The target is pyridoxamine 5'-phosphate oxidase. Its site for a 69-residue minibinder combines loops with parts of neighboring helices and strands.

Target sequence: MDYLKTLVQEIHSVVMATVDEAGNPHTSVMDMMLEDGQTVYFLTASFKSLFKRLKDDGRASVTGMTQGNGTRERKSITLTGQVEHIGKEKLEDLLAAKPYMYDIYPTEEGRSFLEVFRFKHAKGEFYDLTQLPPFQDNFEIKL

Starting binder sequence: NNHVFQFKDPADSARADELVEQAEQGTLTDRGFYDLLKLLKKAQDEGLDDDAEVLIEVLNQVADDFFAP

Backbone model:
Amino acid sequence: MDYLKTLVQEIHSVVMATVDEAGNPHTSVMDMMLEDGQTVYFLTASFKSLFKRLKDDGRASVTGMTQGNGTRERKSITLTGQVEHIGKEKLEDLLAAKPYMYDIYPTEEGRSFLEVFRFKHAKGEFYDLTQLPPFQDNFEIKL
Amino acid sequence: NNHVFQFKDPADSARADELVEQAEQGTLTDRGFYDLLKLLKKAQDEGLDDDAEVLIEVLNQVADDFFAP
Repeated sequence: MDYLKTLVQEIHSVVMATVDEAGNPHTSVMDMMLEDGQTVYFLTASFKSLFKRLKDDGRASVTGMTQGNGTRERKSITLTGQVEHIGKEKLEDLLAAKPYMYDIYPTEEGRSFLEVFRFKHAKGEFYDLTQLPPFQDNFEIKL
Repeated sequence: NNHVFQFKDPADSARADELVEQAEQGTLTDRGFYDLLKLLKKAQDEGLDDDAEVLIEVLNQVADDFFAP
């Protein structure tokens, strides 16, 4: 199974947990926008508080699920680890893959604040609740 | 926040004051949001680190609540 493709293509939108300097958890909606077989890439704007938490600390856990009517129609992935900031690297590839970003940031000035992150190290968990007994598997990201 | 903006163009400082007030009152429009982005870029280009920090704080407050992907 290709869990990174599932995460980007089938799940896409995740809840991301990050930690501030005081140790408090924060949650945000985030889109997993691109994968290359080794990791997943996402972006946020440099003026958001999430950006500073990701850049300065980098601990993150994401969870998301496939669409469906209830638990028995869903698959889920949780990915927990360390993200790293890569600046503008791959930004054009992410925007080309997810052109709805141009609706959110229609001006070049606005898009100039978008910067890219990726998981450097992470442990992944996959659950498939469409089967009985439920299927579970683990995977890793190691860059 | 009674910050004094120091843009080279006084019209930019006046607009920044207006937009900060609208953000604080919860009346900022979509156009106002994009104007804040333009002013942040201008502050960075003019080397106005303090002005940029204030604009980032304002943008953080409005964007974190309303502009998740």

The site includes target residues F47 to S49 and much of the stretch from M101 to L114, faced by the binder's second and third helices and C-terminal loop. All structures and binding effects here are inferred by computation, not observed. Each trial edits the parent sequence, meaning the best binder so far, and is compared with it.

## Trial 1: L40Y

L40Y replaces a helix 2 leucine that rests against target F113. Should it be adopted, the target is predicted to be held more weakly. The variant cannot be placed reliably on the target, possibly because tyrosine is too bulky or polar here. The edit is dropped.

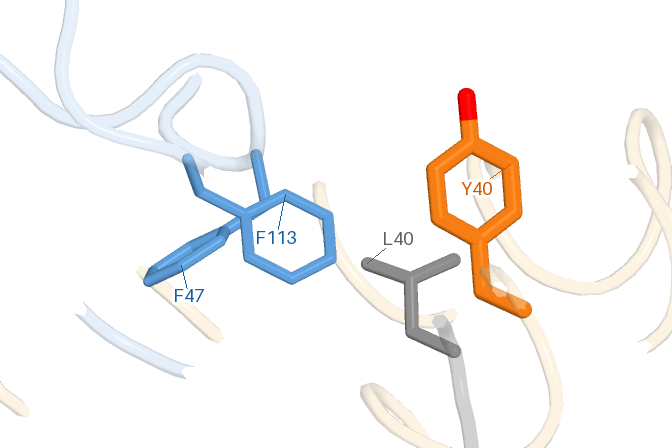
L40Y near target F47 and F113, with the old side chain gray, the new one orange and target residues blue. Throughout, dashed lines are the polar contacts of just the one model drawn; the discussion ignores those that don't recur across predictions.

## Trial 2: Y34D+I56A+L59A+A68T

In helix 2, Y34 hydrogen-bonds to the backbone of target I104 and meets target P106. I56 and L59 in helix 3 contact target F47, while loop residue A68 meets target V29. The predicted effect on binding is strongly favorable, and the variant becomes the parent sequence.

D34 lies against target P106 and T107. A59 keeps contact with target F47, A56 only grazes it, and T68 brushes target K48. Binder L37, K38 and L40 gain target G110, T107 and F47, respectively, while binder F67 loses its backbone hydrogen bond to target K48. Smaller side chains may let helix 2 settle closer, but no single edit can be credited.

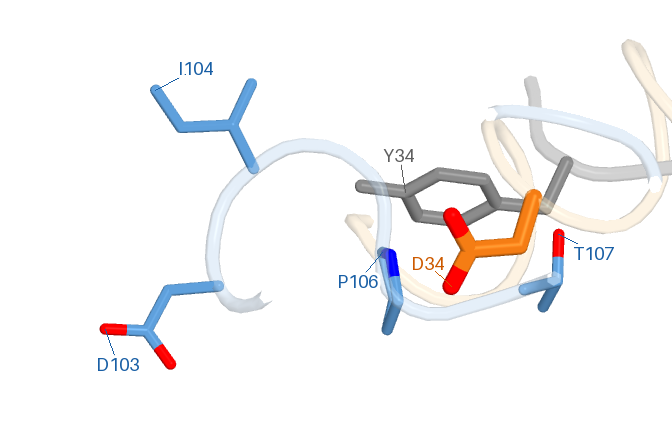
Y34D with target D103, I104, P106 and T107.

## Trial 3: K41W+A59L+D64V+D65W

K41 in helix 2 contacts target E109 and F113. In helix 3, A59 meets target F47, D64 grazes target K48, and D65 has no stable partner. Swapped into the parent sequence, these edits severely impair predicted binding and are discarded. No dependable bound arrangement emerges, so crowding by the larger residues is only a possible cause.

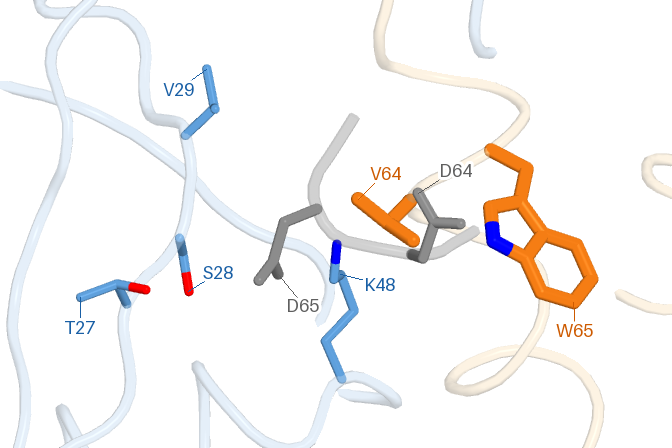
D65W and D64V, overlaid on the earlier design's pose, with target T27, S28, V29 and K48.

## Trial 4: D34F

Binder D34 sits against target loop residues P106 and T107. With D34F, the binder is expected to bind less avidly, so aspartate stays. Phenylalanine retains only the proline contact, suggesting that a large ring suits this loop less well than a short polar group.

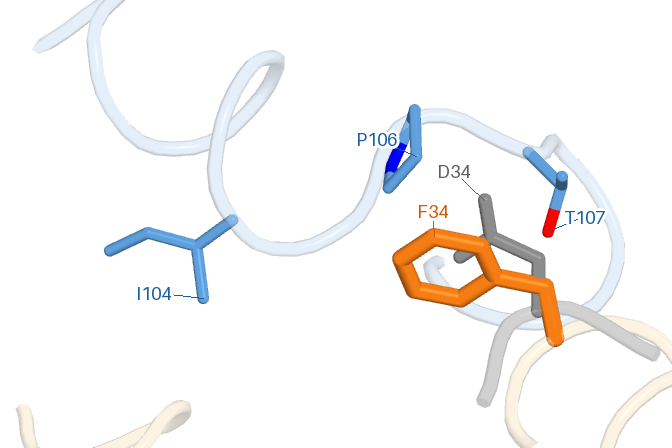
D34F with target I104, P106 and T107.

## Trial 5: K41E

K41E reverses the charge of the lysine lying along target E109 and F113. Should it be adopted, the modelled hold on the target will be far weaker. Glutamate keeps both contacts, so repulsion from target E109 is the likely cause. Lysine is retained.

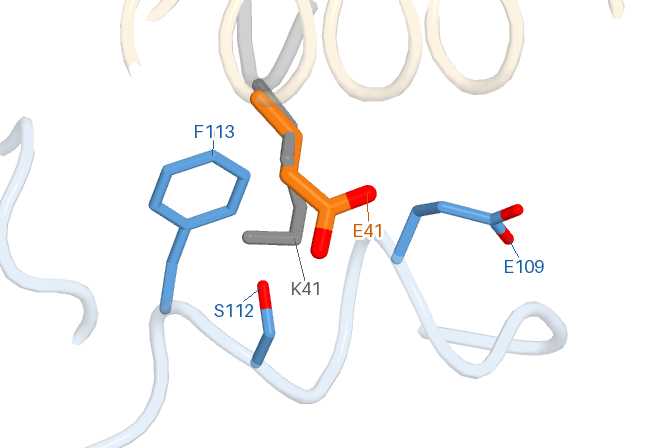
K41E with target E109, S112 and F113.

## Trial 6: D34Q+K38V+T68A+P69V

On helix 2, D34 contacts target P106 and T107, and K38 contacts target T107 and E109. In the binder's tail, T68 grazes target K48, and P69 meets target M101 and I104. The computed effect on binding is essentially null, and the parent sequence stands.

Q34 keeps target P106 and hydrogen-bonds to the backbone of target I104, while V38 keeps only target E109. A68 brushes target V29 and M30. V69 meets target D31, L43 and M101, and its backbone hydrogen-bonds to target K48. Gains and losses may cancel.

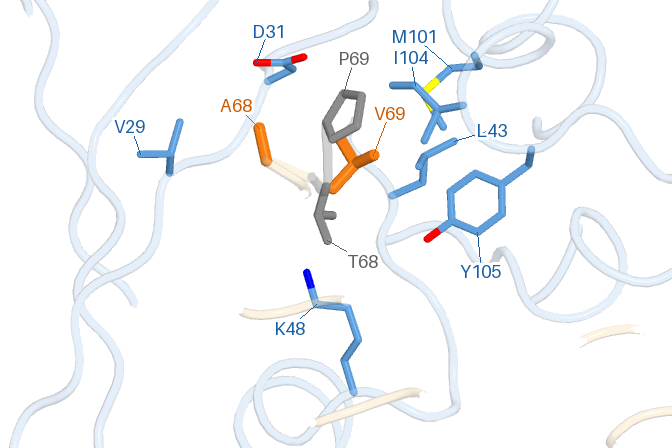
P69V and T68A with target V29, D31, L43, K48, M101, I104 and Y105.

## Trial 7: F67G

F67, in the binder's terminal loop, makes no lasting target contact. Swapped into the parent sequence, F67G boosts predicted binding and is carried forward. Glycine has no steady partner either, so direct contacts do not explain the gain. Added flexibility may help the tail settle.

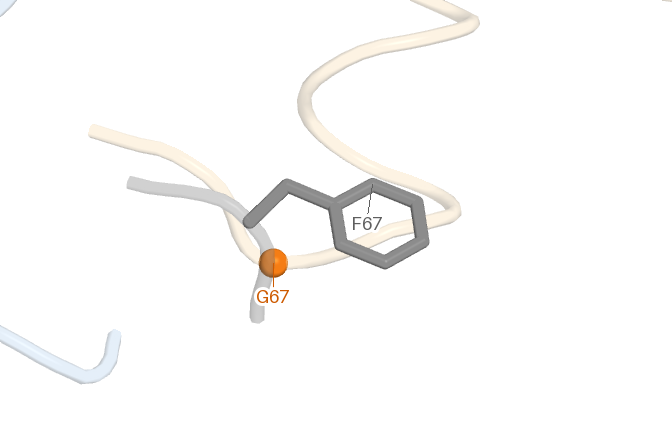
F67G, with no target residue close enough to be drawn.

## Trial 8: L37F+K38E

In helix 2, L37 touches target F47, Y105 and G110, and K38 touches target T107 and E109. With L37F+K38E, the binder is predicted to bind far less avidly, and neither edit is kept. F37 adds target E109 and F113, but E38 only grazes target E109, and binder F33 loses target F47. Charge repulsion, displacement by the larger ring, or both may be responsible.

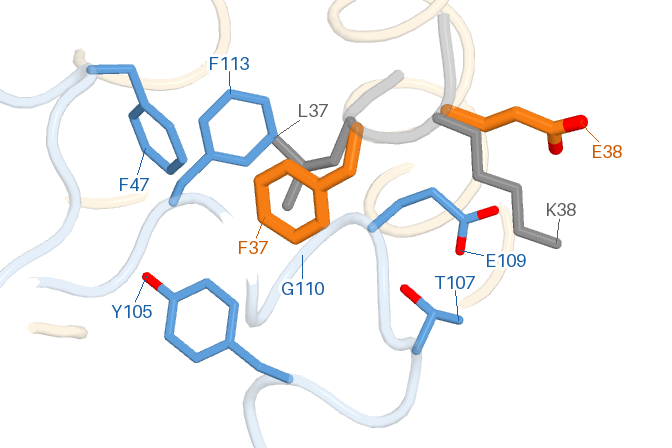
L37F+K38E with target F47, Y105, T107, E109, G110 and F113.

## Trial 9: D64L

In the current parent sequence, D64 forms a salt bridge with target K48. Should D64L be adopted, a weaker hold is expected, so aspartate remains. Leucine finds no steady contact, and binder N60 loses a hydrogen bond to target S49, although binder L37 gains target F113. The lost polar interactions probably outweigh that gain.

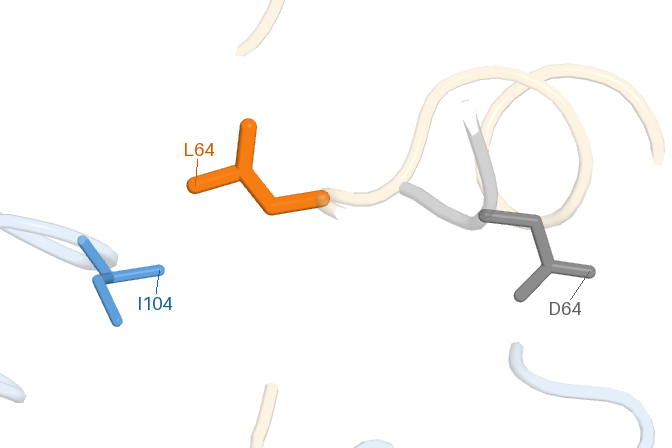
D64L with target I104, the old binder overlaid on the new pose.

## Trial 10: Q44F

Q44 in helix 2 makes glancing contact with target F113. The predicted effect of Q44F on binding is negligible, and glutamine stays. Phenylalanine meets the target ring more fully, but extra packing here appears to offer little net benefit.

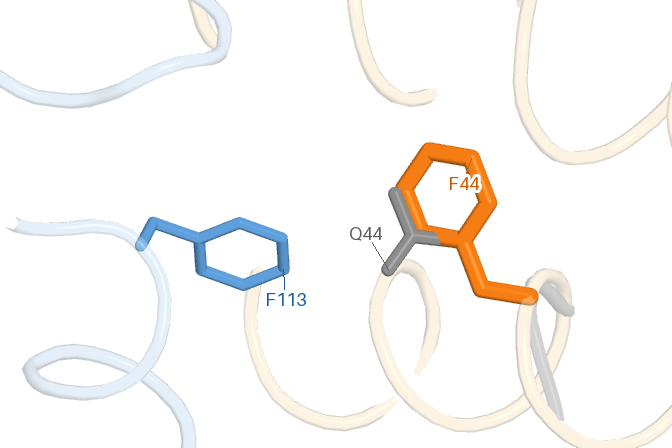
Q44F with target F113.

## Trial 11: N60I+T68I

N60 in helix 3 contacts target K48 and hydrogen-bonds to both the backbone and side chain of target S49. Binder T68 touches target I104, and its backbone hydrogen-bonds to target K48. Swapped into the parent sequence, the pair greatly impairs modelled binding and is dropped.

I60 contacts only target F47, while I68 keeps its interactions and adds target Y105. Binder L37 gains target F113, but binder K41 and P69 lose target E109 and L43, respectively. Losing the serine hydrogen bonds is a plausible cause, though neither edit is isolated.

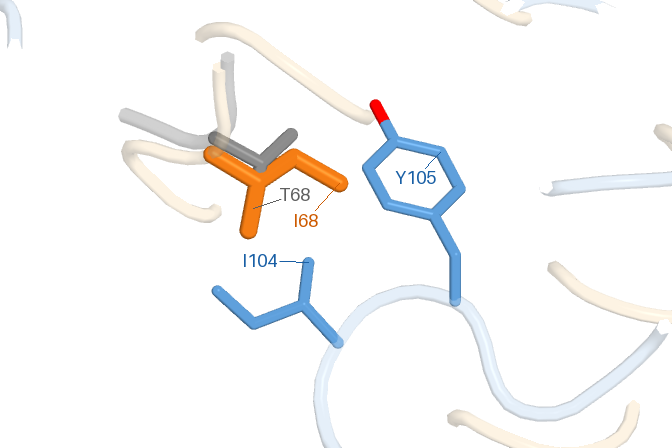
T68I with target I104 and Y105.

## Trial 12: K38S+L40I

Binder K38 contacts target T107 and E109, while L40 spans target F47 and F113. With both edits, the binder is expected to bind less avidly, and the parent sequence stands. S38 hydrogen-bonds to target E109, and I40 retains only target F113. Binder L37 gains target F113, and binder K41 hydrogen-bonds to target S112. These additions may not repay the lost packing against target F47 and T107.

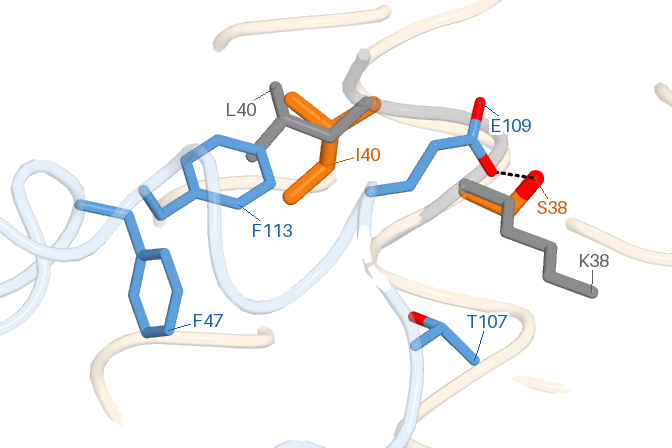
K38S+L40I with target F47, T107, E109 and F113.

## Trial 13: A59Q

Binder A59 presents its methyl group to target F47. Should A59Q be adopted, the target is predicted to be held far more weakly, so alanine stays. Glutamine still meets that ring, but binder F33 shifts from it to target Y105, binder K41 loses target E109, and binder L37 gains target F113. A longer, polar side chain probably fits this hydrophobic spot poorly.

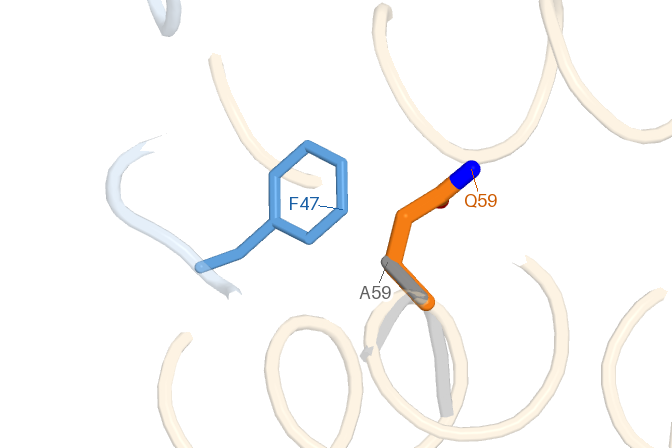
A59Q with target F47.

## Trial 14: D34A+L40G

These edits trim D34, beside target P106 and T107, and L40, against target F47 and F113. The computed effect on binding is strongly unfavorable, and both are discarded. A34 has no stable contact, and G40 scarcely reaches target F113. Binder L37 gains that ring, while binder P69 loses target L43. Lost packing and glycine's tendency to destabilize helices could both contribute.

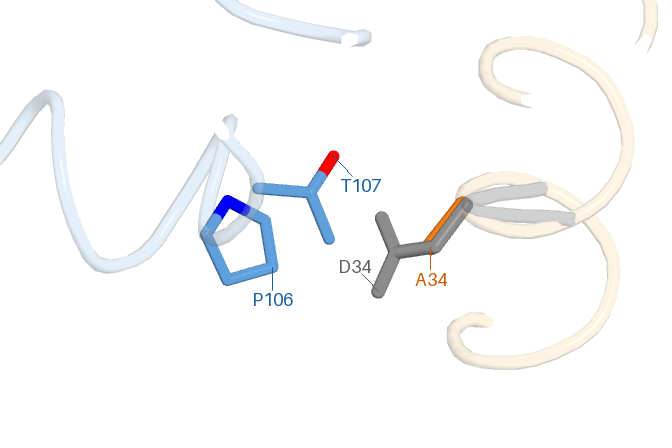
D34A with target P106 and T107.

## Trial 15: K38V+T68A

Binder K38 lies against target T107 and E109. Binder T68 touches target I104 and bonds through its backbone to target K48. Swapped into the parent sequence, the pair boosts predicted binding and is carried forward.

V38 keeps target E109, while A68 preserves the backbone bond and meets target Y105. Binder F33 leaves target F47 for that tyrosine, which binder P69 also gains, and binder D34 loses target T107. Closer packing around the tyrosine may explain the benefit. Both edits were part of the neutral trial 6, so their value appears to depend on context.

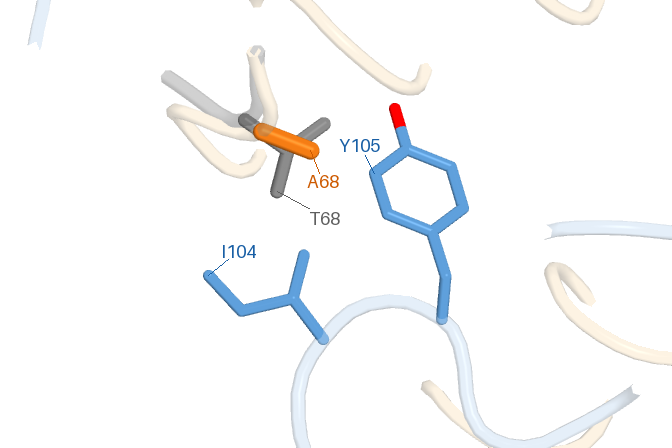
T68A with target I104 and Y105.

## Trial 16: N60I+A63M

N60 and A63 in helix 3 both contact target K48, and N60 hydrogen-bonds to target S49. With N60I+A63M, the binder is predicted to bind far less avidly, and the edits are dropped. Both new residues meet target F47, and M63 also reaches target Y105. Binder F33 and A68 lose that tyrosine, and binder D64 loses its salt bridge. As in trial 11, the missing serine bonds are a likely factor, and methionine may add crowding.

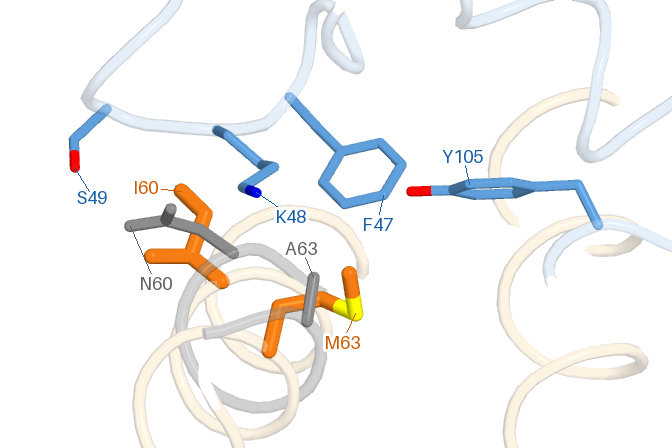
N60I+A63M with target F47, K48, S49 and Y105.

## Best design and target preferences

The best design comes from trial 15 and carries Y34D+K38V+I56A+L59A+F67G, with position 68 back at alanine. It is predicted to bind far better than the start, with a confidently modelled interface.

Final binder sequence: NNHVFQFKDPADSARADELVEQAEQGTLTDRGFDDLLVLLKKAQDEGLDDDAEVLAEVANQVADDFGAP

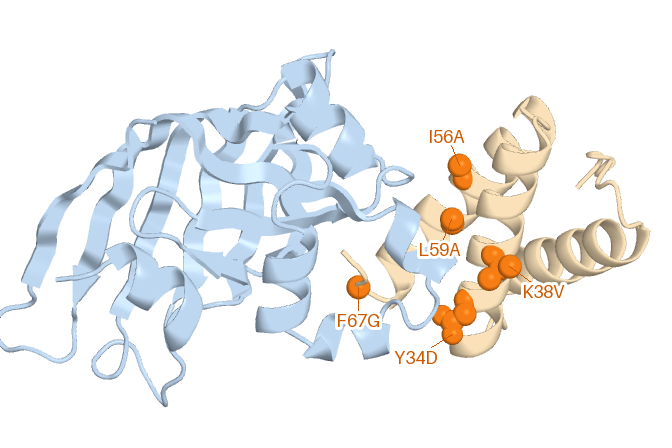
The final complex, with the target pale blue, the binder pale orange and side chains that differ from the start as orange spheres.

The predictions favor a hydrophobic center of modest bulk, with binder L37 and L40 covering target F47, Y105 and F113, and a small A59 beside target F47. Around it they favor matched polar groups: binder D34 by target P106, a positive K41 by target E109, N60 hydrogen-bonding to target S49, and an acidic D64 paired with target K48. The preferred tail combines a flexible G67 with A68 and P69, whose backbones bond to target K48 and Y105 while the proline covers target M30, L43, M101 and I104.

Single edits argue against phenylalanine at binder position 34, tyrosine at 40, glutamate at 41, glutamine at 59 and leucine at 64. Combined edits caution, less directly, against glutamate at 38, glycine or isoleucine at 40, isoleucine at 60, and extra bulk at 37 or 63.